# Mutating a nanobody against barstar

Target, barstar (barnase inhibitor) from Xanthomonadaceae: MSSHDPQLEDPGRAGVYFVSAHELDVLAAFAFEARLLVRRIDLMGVRDRRTLLLRIAVALDFPMASGRNWEGLLDCLRDLQWLPAPGYALLLEGAGEMHAHNEPDFDTLVAVLDQAQAAWRARNVPFWAFMALRDKDIAELED

Starting nanobody, numbered sequentially along its chain: QVQLVESGGGLVQPGRSLRLSCAASGYIARLSAMAWYRQAPGKQRELVASITRLGSTNYADSVKGRFTISRDNGKNTVYLQMNSLKPEDTAVYYCNVEFTEYWGQGTQVTVSS

Every structure and binding outcome here is predicted rather than measured.

## F99L/T100L

Q: Does F99L/T100L give better predicted affinity than the starting design, the current lead?

A: No, far poorer. In the binder's CDR3, Phe99 contacts target Pro6, Tyr17, Val19, Leu27, Trp128 and Phe130, and its backbone hydrogen-bonds to Ser20's. Leu99 keeps only Pro6, Tyr17 and Phe130, while Leu100 loses threonine's contact with target Ser20. Leucine may underfill this hydrophobic patch.

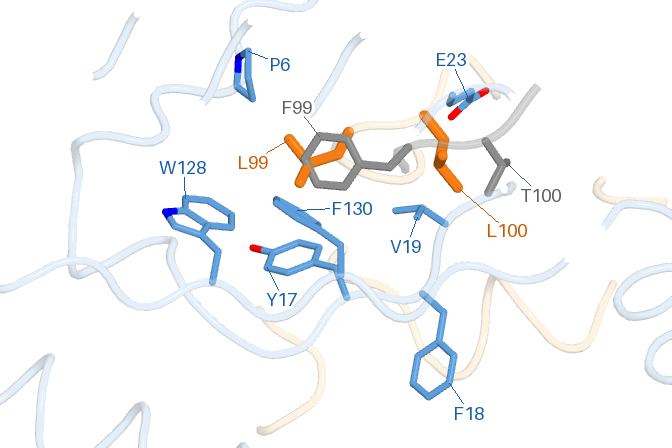
F99L/T100L near target Tyr17, Val19 and Trp128, with old side chains gray, new ones orange and target residues blue. These views use one predicted model apiece and draw its polar contacts as dashes; the text goes by what most predictions agree on, which may be fewer bonds.

## S56Y/E98W/F99K

Q: Predicted verdict on S56Y/E98W/F99K?

A: Strongly detrimental. The candidate cannot be placed reliably. CDR2's Ser56 has no stable contact to lose, but the other mutations remove Glu98's salt bridge to target Arg13 and put a charge where Phe99 meets hydrophobic residues.

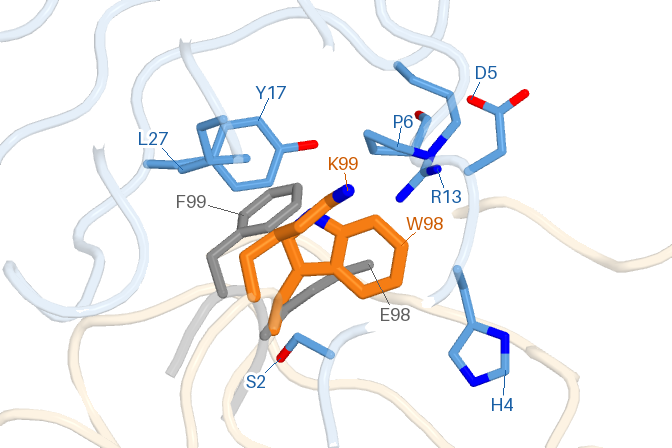
F99K and E98W overlaid on the earlier pose, near target Arg13 and Tyr17.

## L54S/E98Q

Q: Does L54S/E98Q sacrifice predicted binding strength?

A: Yes, heavily. Neutral Gln98 gives up the salt bridge to target Arg13 and only grazes Tyr17 and Phe18. CDR2's Ser54 loses leucine's faint contact with target Asp114. The missing charge is the likelier cause.

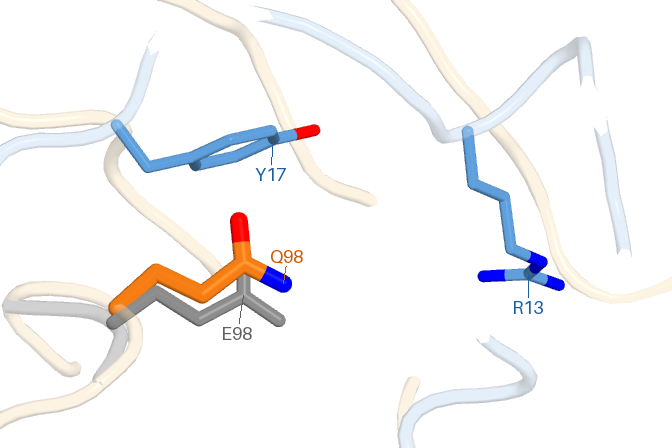
E98Q with target Arg13 and Tyr17.

## Y27K/Y102N

Q: Does Y27K/Y102N give better predicted affinity than the current lead?

A: No, far poorer. CDR1's Lys27 touches target Glu142 but loses tyrosine's backbone hydrogen bond to it and the contact with Leu141. CDR3's Asn102 lets go of target Ile138. This helix seems to suit aromatic partners.

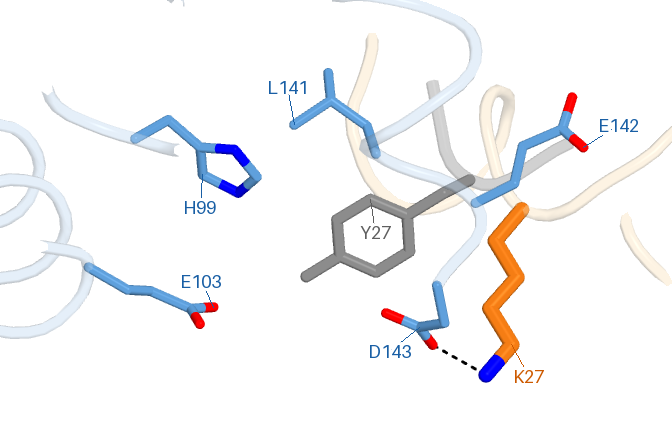
Y27K near target Leu141 and Glu142.

## Y27S/L54I/F99W

Q: Predicted verdict on Y27S/L54I/F99W?

A: Detrimental. Binder Trp99 keeps much of phenylalanine's footprint and gains target Met1, but loses Trp128 and Phe130. Binder Ser27 trades the hydrogen bond to target Glu142 for one to Leu141's backbone, and position 54 still just brushes target Asp114.

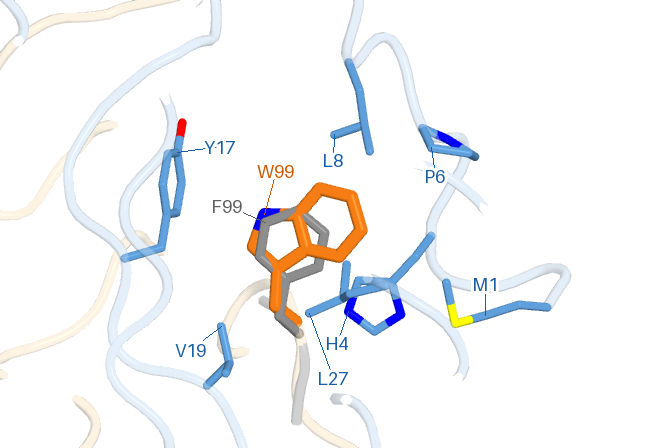
F99W among target Met1, Tyr17, Val19 and Leu27.

## I28F/S50D/F99R

Q: Does I28F/S50D/F99R sacrifice predicted binding strength?

A: Yes, heavily, and no dependable complex emerges. Charged Arg99 probably suits the hydrophobic patch poorly. The candidate also enlarges CDR1's Ile28, which rests against target Leu133 and Ile138, and puts an acid at CDR2's Ser50, beside target Arg13.

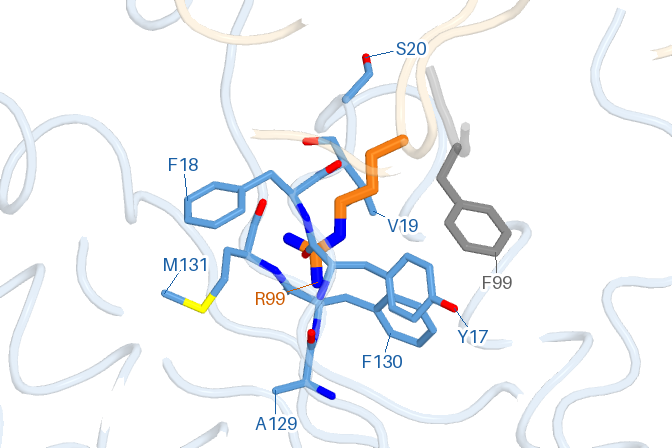
F99R overlaid on the earlier pose, near target Tyr17, Val19 and Phe130.

## I28L/A33P/T52S

Q: Does I28L/A33P/T52S give better predicted affinity than the current lead?

A: No, far poorer, with the binding position uncertain. Binder Ala33 and Thr52 both lie against target Tyr17, and Ile28 against Ile138. Two mutations are conservative, so proline distorting the binder's backbone is a plausible explanation.

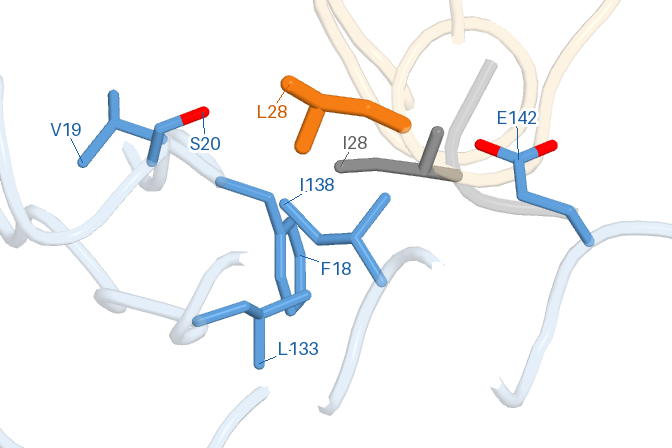
I28L near target Leu133, Ile138 and Glu142.

## G26P/L31I/N58D

Q: Predicted verdict on G26P/L31I/N58D?

A: Beneficial, and this candidate becomes the current lead. CDR2's Asp58 turns a simple contact with target Arg13 into a salt bridge. Binder Ile31 stays against target Phe18. Pro26 may stiffen CDR1, where Tyr27 gains a hydrogen bond to target His99 and contacts with Leu133 and Ile138. Any of the three mutations could contribute.

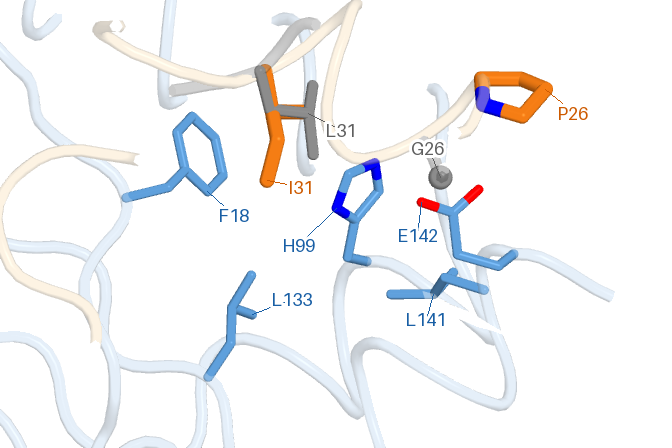
L31I and G26P near target Phe18 and Glu142.

## D58Y/E98L/T100A

Q: Does D58Y/E98L/T100A sacrifice predicted binding strength?

A: Yes, heavily. The candidate has no trustworthy placement. Both binder acids that pair with target Arg13 are gone, probably leaving its charge unmatched, and Ala100 offers target Val19 and Ser20 less surface than threonine.

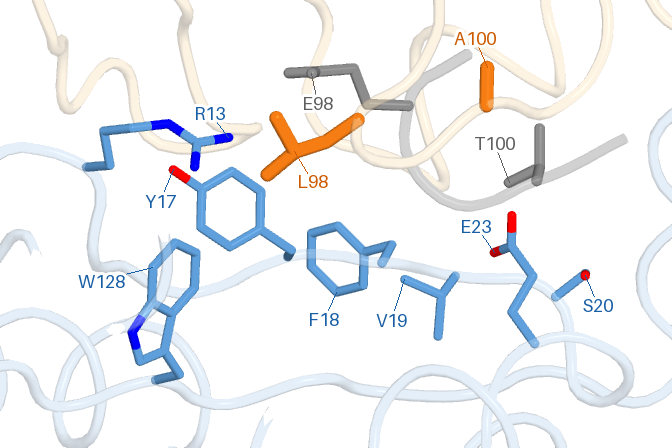
E98L and T100A near target Arg13, Val19 and Ser20.

## Y27E/E98Y/E101S

Q: Does Y27E/E98Y/E101S give better predicted affinity than the current lead?

A: No, far poorer. Binder Glu27 loses tyrosine's contacts with target His99, Leu133 and Ile138, and sits near the like-charged Glu103. Binder Tyr98 cannot form the salt bridge to target Arg13. Ser101 removes a binder acid near target Glu23, apparently too little to compensate.

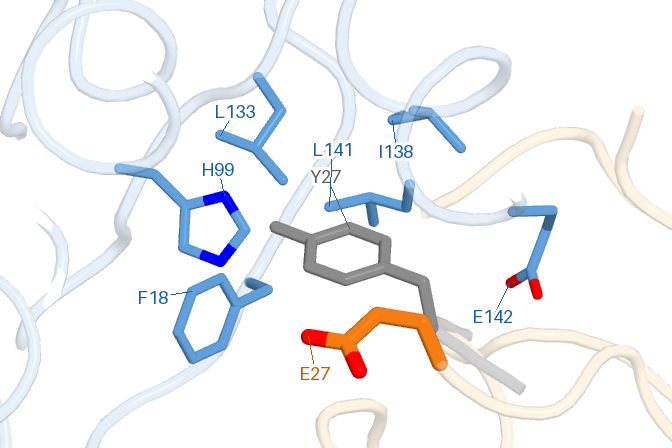
Y27E among target His99, Leu133 and Leu141.

## Y27H/R53E/F99E

Q: Predicted verdict on Y27H/R53E/F99E?

A: Strongly detrimental, with no reliable binding arrangement. CDR2's Arg53 lies against target Phe18 and salt-bridges Asp114, which glutamate would be expected to repel. Binder Glu99 brings charge to the hydrophobic patch, and His27 is too short to copy tyrosine's reach.

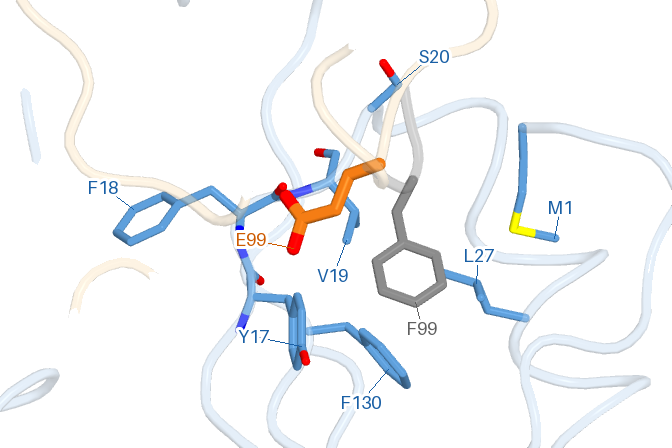
F99E overlaid on the earlier pose, near target Tyr17, Val19 and Leu27.

## P26G/S56R/F99G

Q: Does P26G/S56R/F99G sacrifice predicted binding strength?

A: Yes, heavily, and the model settles on no convincing complex. Binder positions 26 and 56 make little or no target contact, so the likeliest cause is Gly99, which has no side chain to fill the hydrophobic patch.

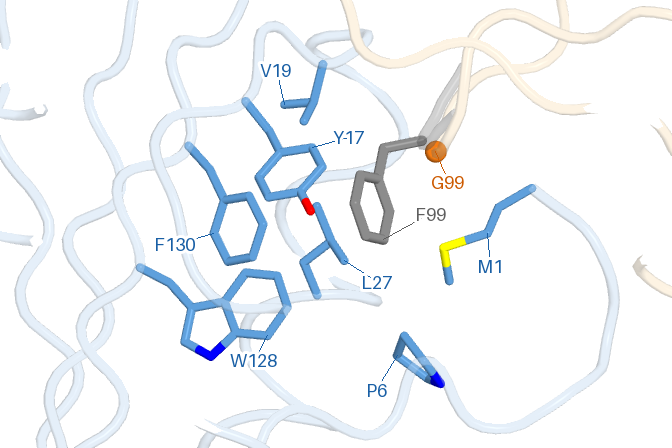
F99G overlaid on the earlier pose, near target Tyr17, Trp128 and Phe130.

## I31T/F99Y

Q: Does I31T/F99Y give better predicted affinity than the current lead?

A: Yes, better, and it becomes the current lead. Binder Thr31 still meets target Phe18. Binder Tyr99 keeps target Pro6, Tyr17, Val19, Leu27 and the backbone bond to Ser20, but loses Met1, Trp128 and Phe130. Binder Glu98's salt bridge also disappears, so these contacts do not explain the gain.

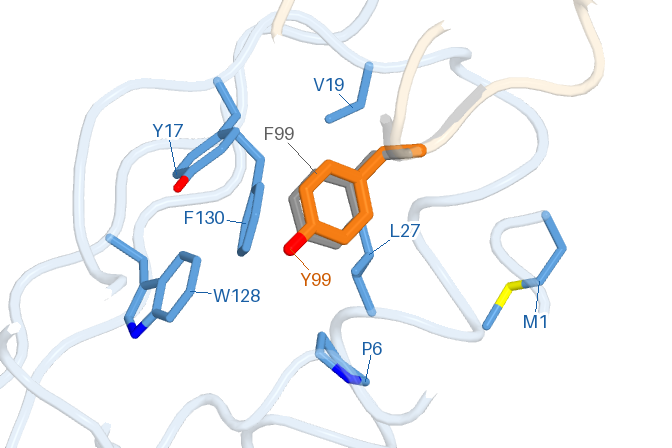
F99Y among target Pro6, Tyr17, Val19 and Leu27.

## P26L/I28L/Y99F

Q: Predicted verdict on P26L/I28L/Y99F?

A: Strongly detrimental. Binder Phe99 regains target Trp128 and Phe130, and Leu28 adds target Phe18. However, binder Ser25 and Tyr27 lose their hydrogen bonds to target Glu142 and His99, respectively. Replacing Pro26 may unsettle CDR1, though the mutations' effects cannot be separated.

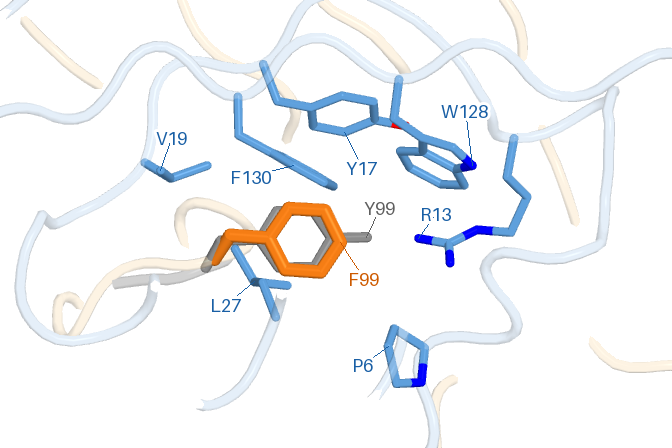
Y99F among target Tyr17, Trp128 and Phe130.

## R53Y/Y99N/Y102M

Q: Does R53Y/Y99N/Y102M sacrifice predicted binding strength?

A: Yes, heavily. The candidate's placement is unresolved. It removes binder Arg53's salt bridge to target Asp114, the ring at binder position 99, and Tyr102's hydrogen bond to target Asp135, weakening three separate sites in principle.

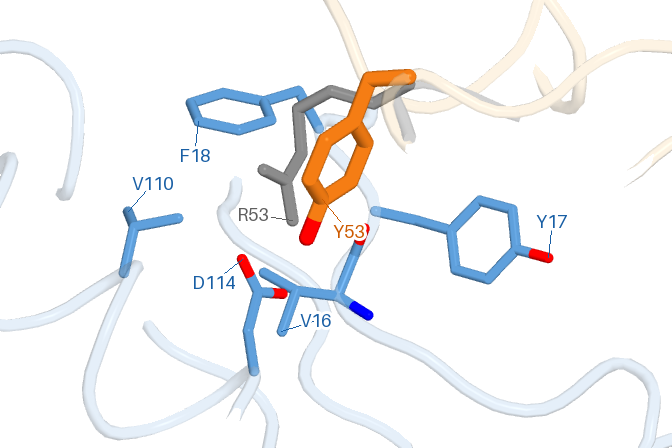
R53Y overlaid on the earlier pose, near target Phe18 and Asp114.

## L54W/Y99F/T100V

Q: Does L54W/Y99F/T100V give better predicted affinity than the current lead?

A: No, far poorer. The binder shifts, perhaps to accommodate bulky Trp54, which now reaches target Ala14, Gln117 and Arg121. Binder Phe99 stays in its patch, but Val100 leaves target Val19 and Ser20 for Ile138, and Tyr27 loses target His99 and Leu133.

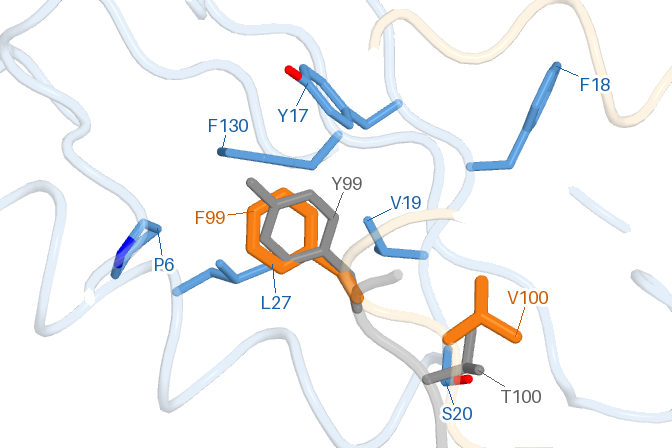
Y99F and T100V near target Tyr17, Val19 and Ser20.

## P26L/E101W/Y102R

Q: Predicted verdict on P26L/E101W/Y102R?

A: Strongly detrimental. Binder Trp101 replaces an acid near target Glu23 and contacts Val26, while Arg102 salt-bridges target Asp135 but loses Ile138. Leu26 makes only glancing contact. The binder shifts and Tyr27 again loses target His99 and Leu133, which may outweigh the improved charge pairing.

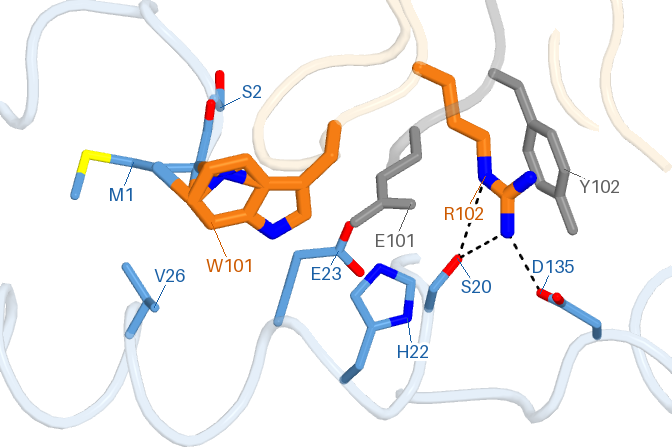
E101W and Y102R near target Glu23, Val26 and Asp135.

## What the predictions favor

The best design carries G26P/L31T/N58D/F99Y and is predicted, with a confident interface, to bind far better than the start.

Final sequence: QVQLVESGGGLVQPGRSLRLSCAASPYIARTSAMAWYRQAPGKQRELVASITRLGSTDYADSVKGRFTISRDNGKNTVYLQMNSLKPEDTAVYYCNVEYTEYWGQGTQVTVSS

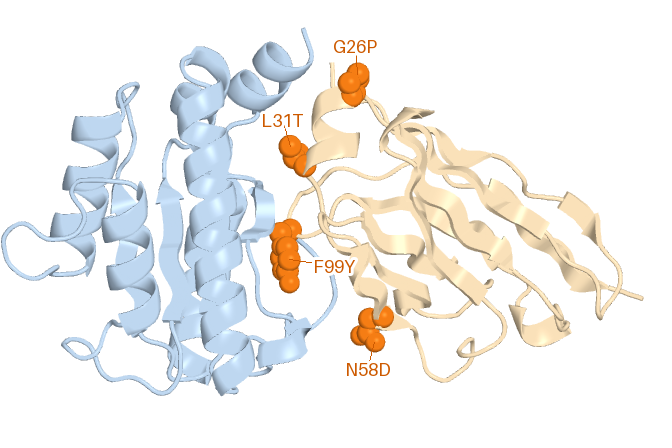
The final complex, with the target pale blue, the binder pale orange and side chains that differ from the start as orange spheres.

No mutation is tested alone, so these preferences are inferences. The predictions favor tyrosine or phenylalanine at binder position 99, against target Pro6, Tyr17, Val19 and Leu27, with Thr100 beside it. Along the target's Ile138 helix, they favor binder Tyr27, Ile28 and Tyr102, with Pro26 possibly steadying CDR1. Against target Phe18, binder position 31 accepts leucine, isoleucine or threonine.

They also favor complementary charges: binder Arg53 for target Asp114, and Asp58 for target Arg13. Binder Glu98 is worth keeping, since every candidate replacing it fares far worse, although its salt bridge is absent from the final model.

The predictions disfavor small or charged side chains at binder position 99, replacing Tyr27, and gaining contacts at the edges at the cost of CDR1's hold on the target.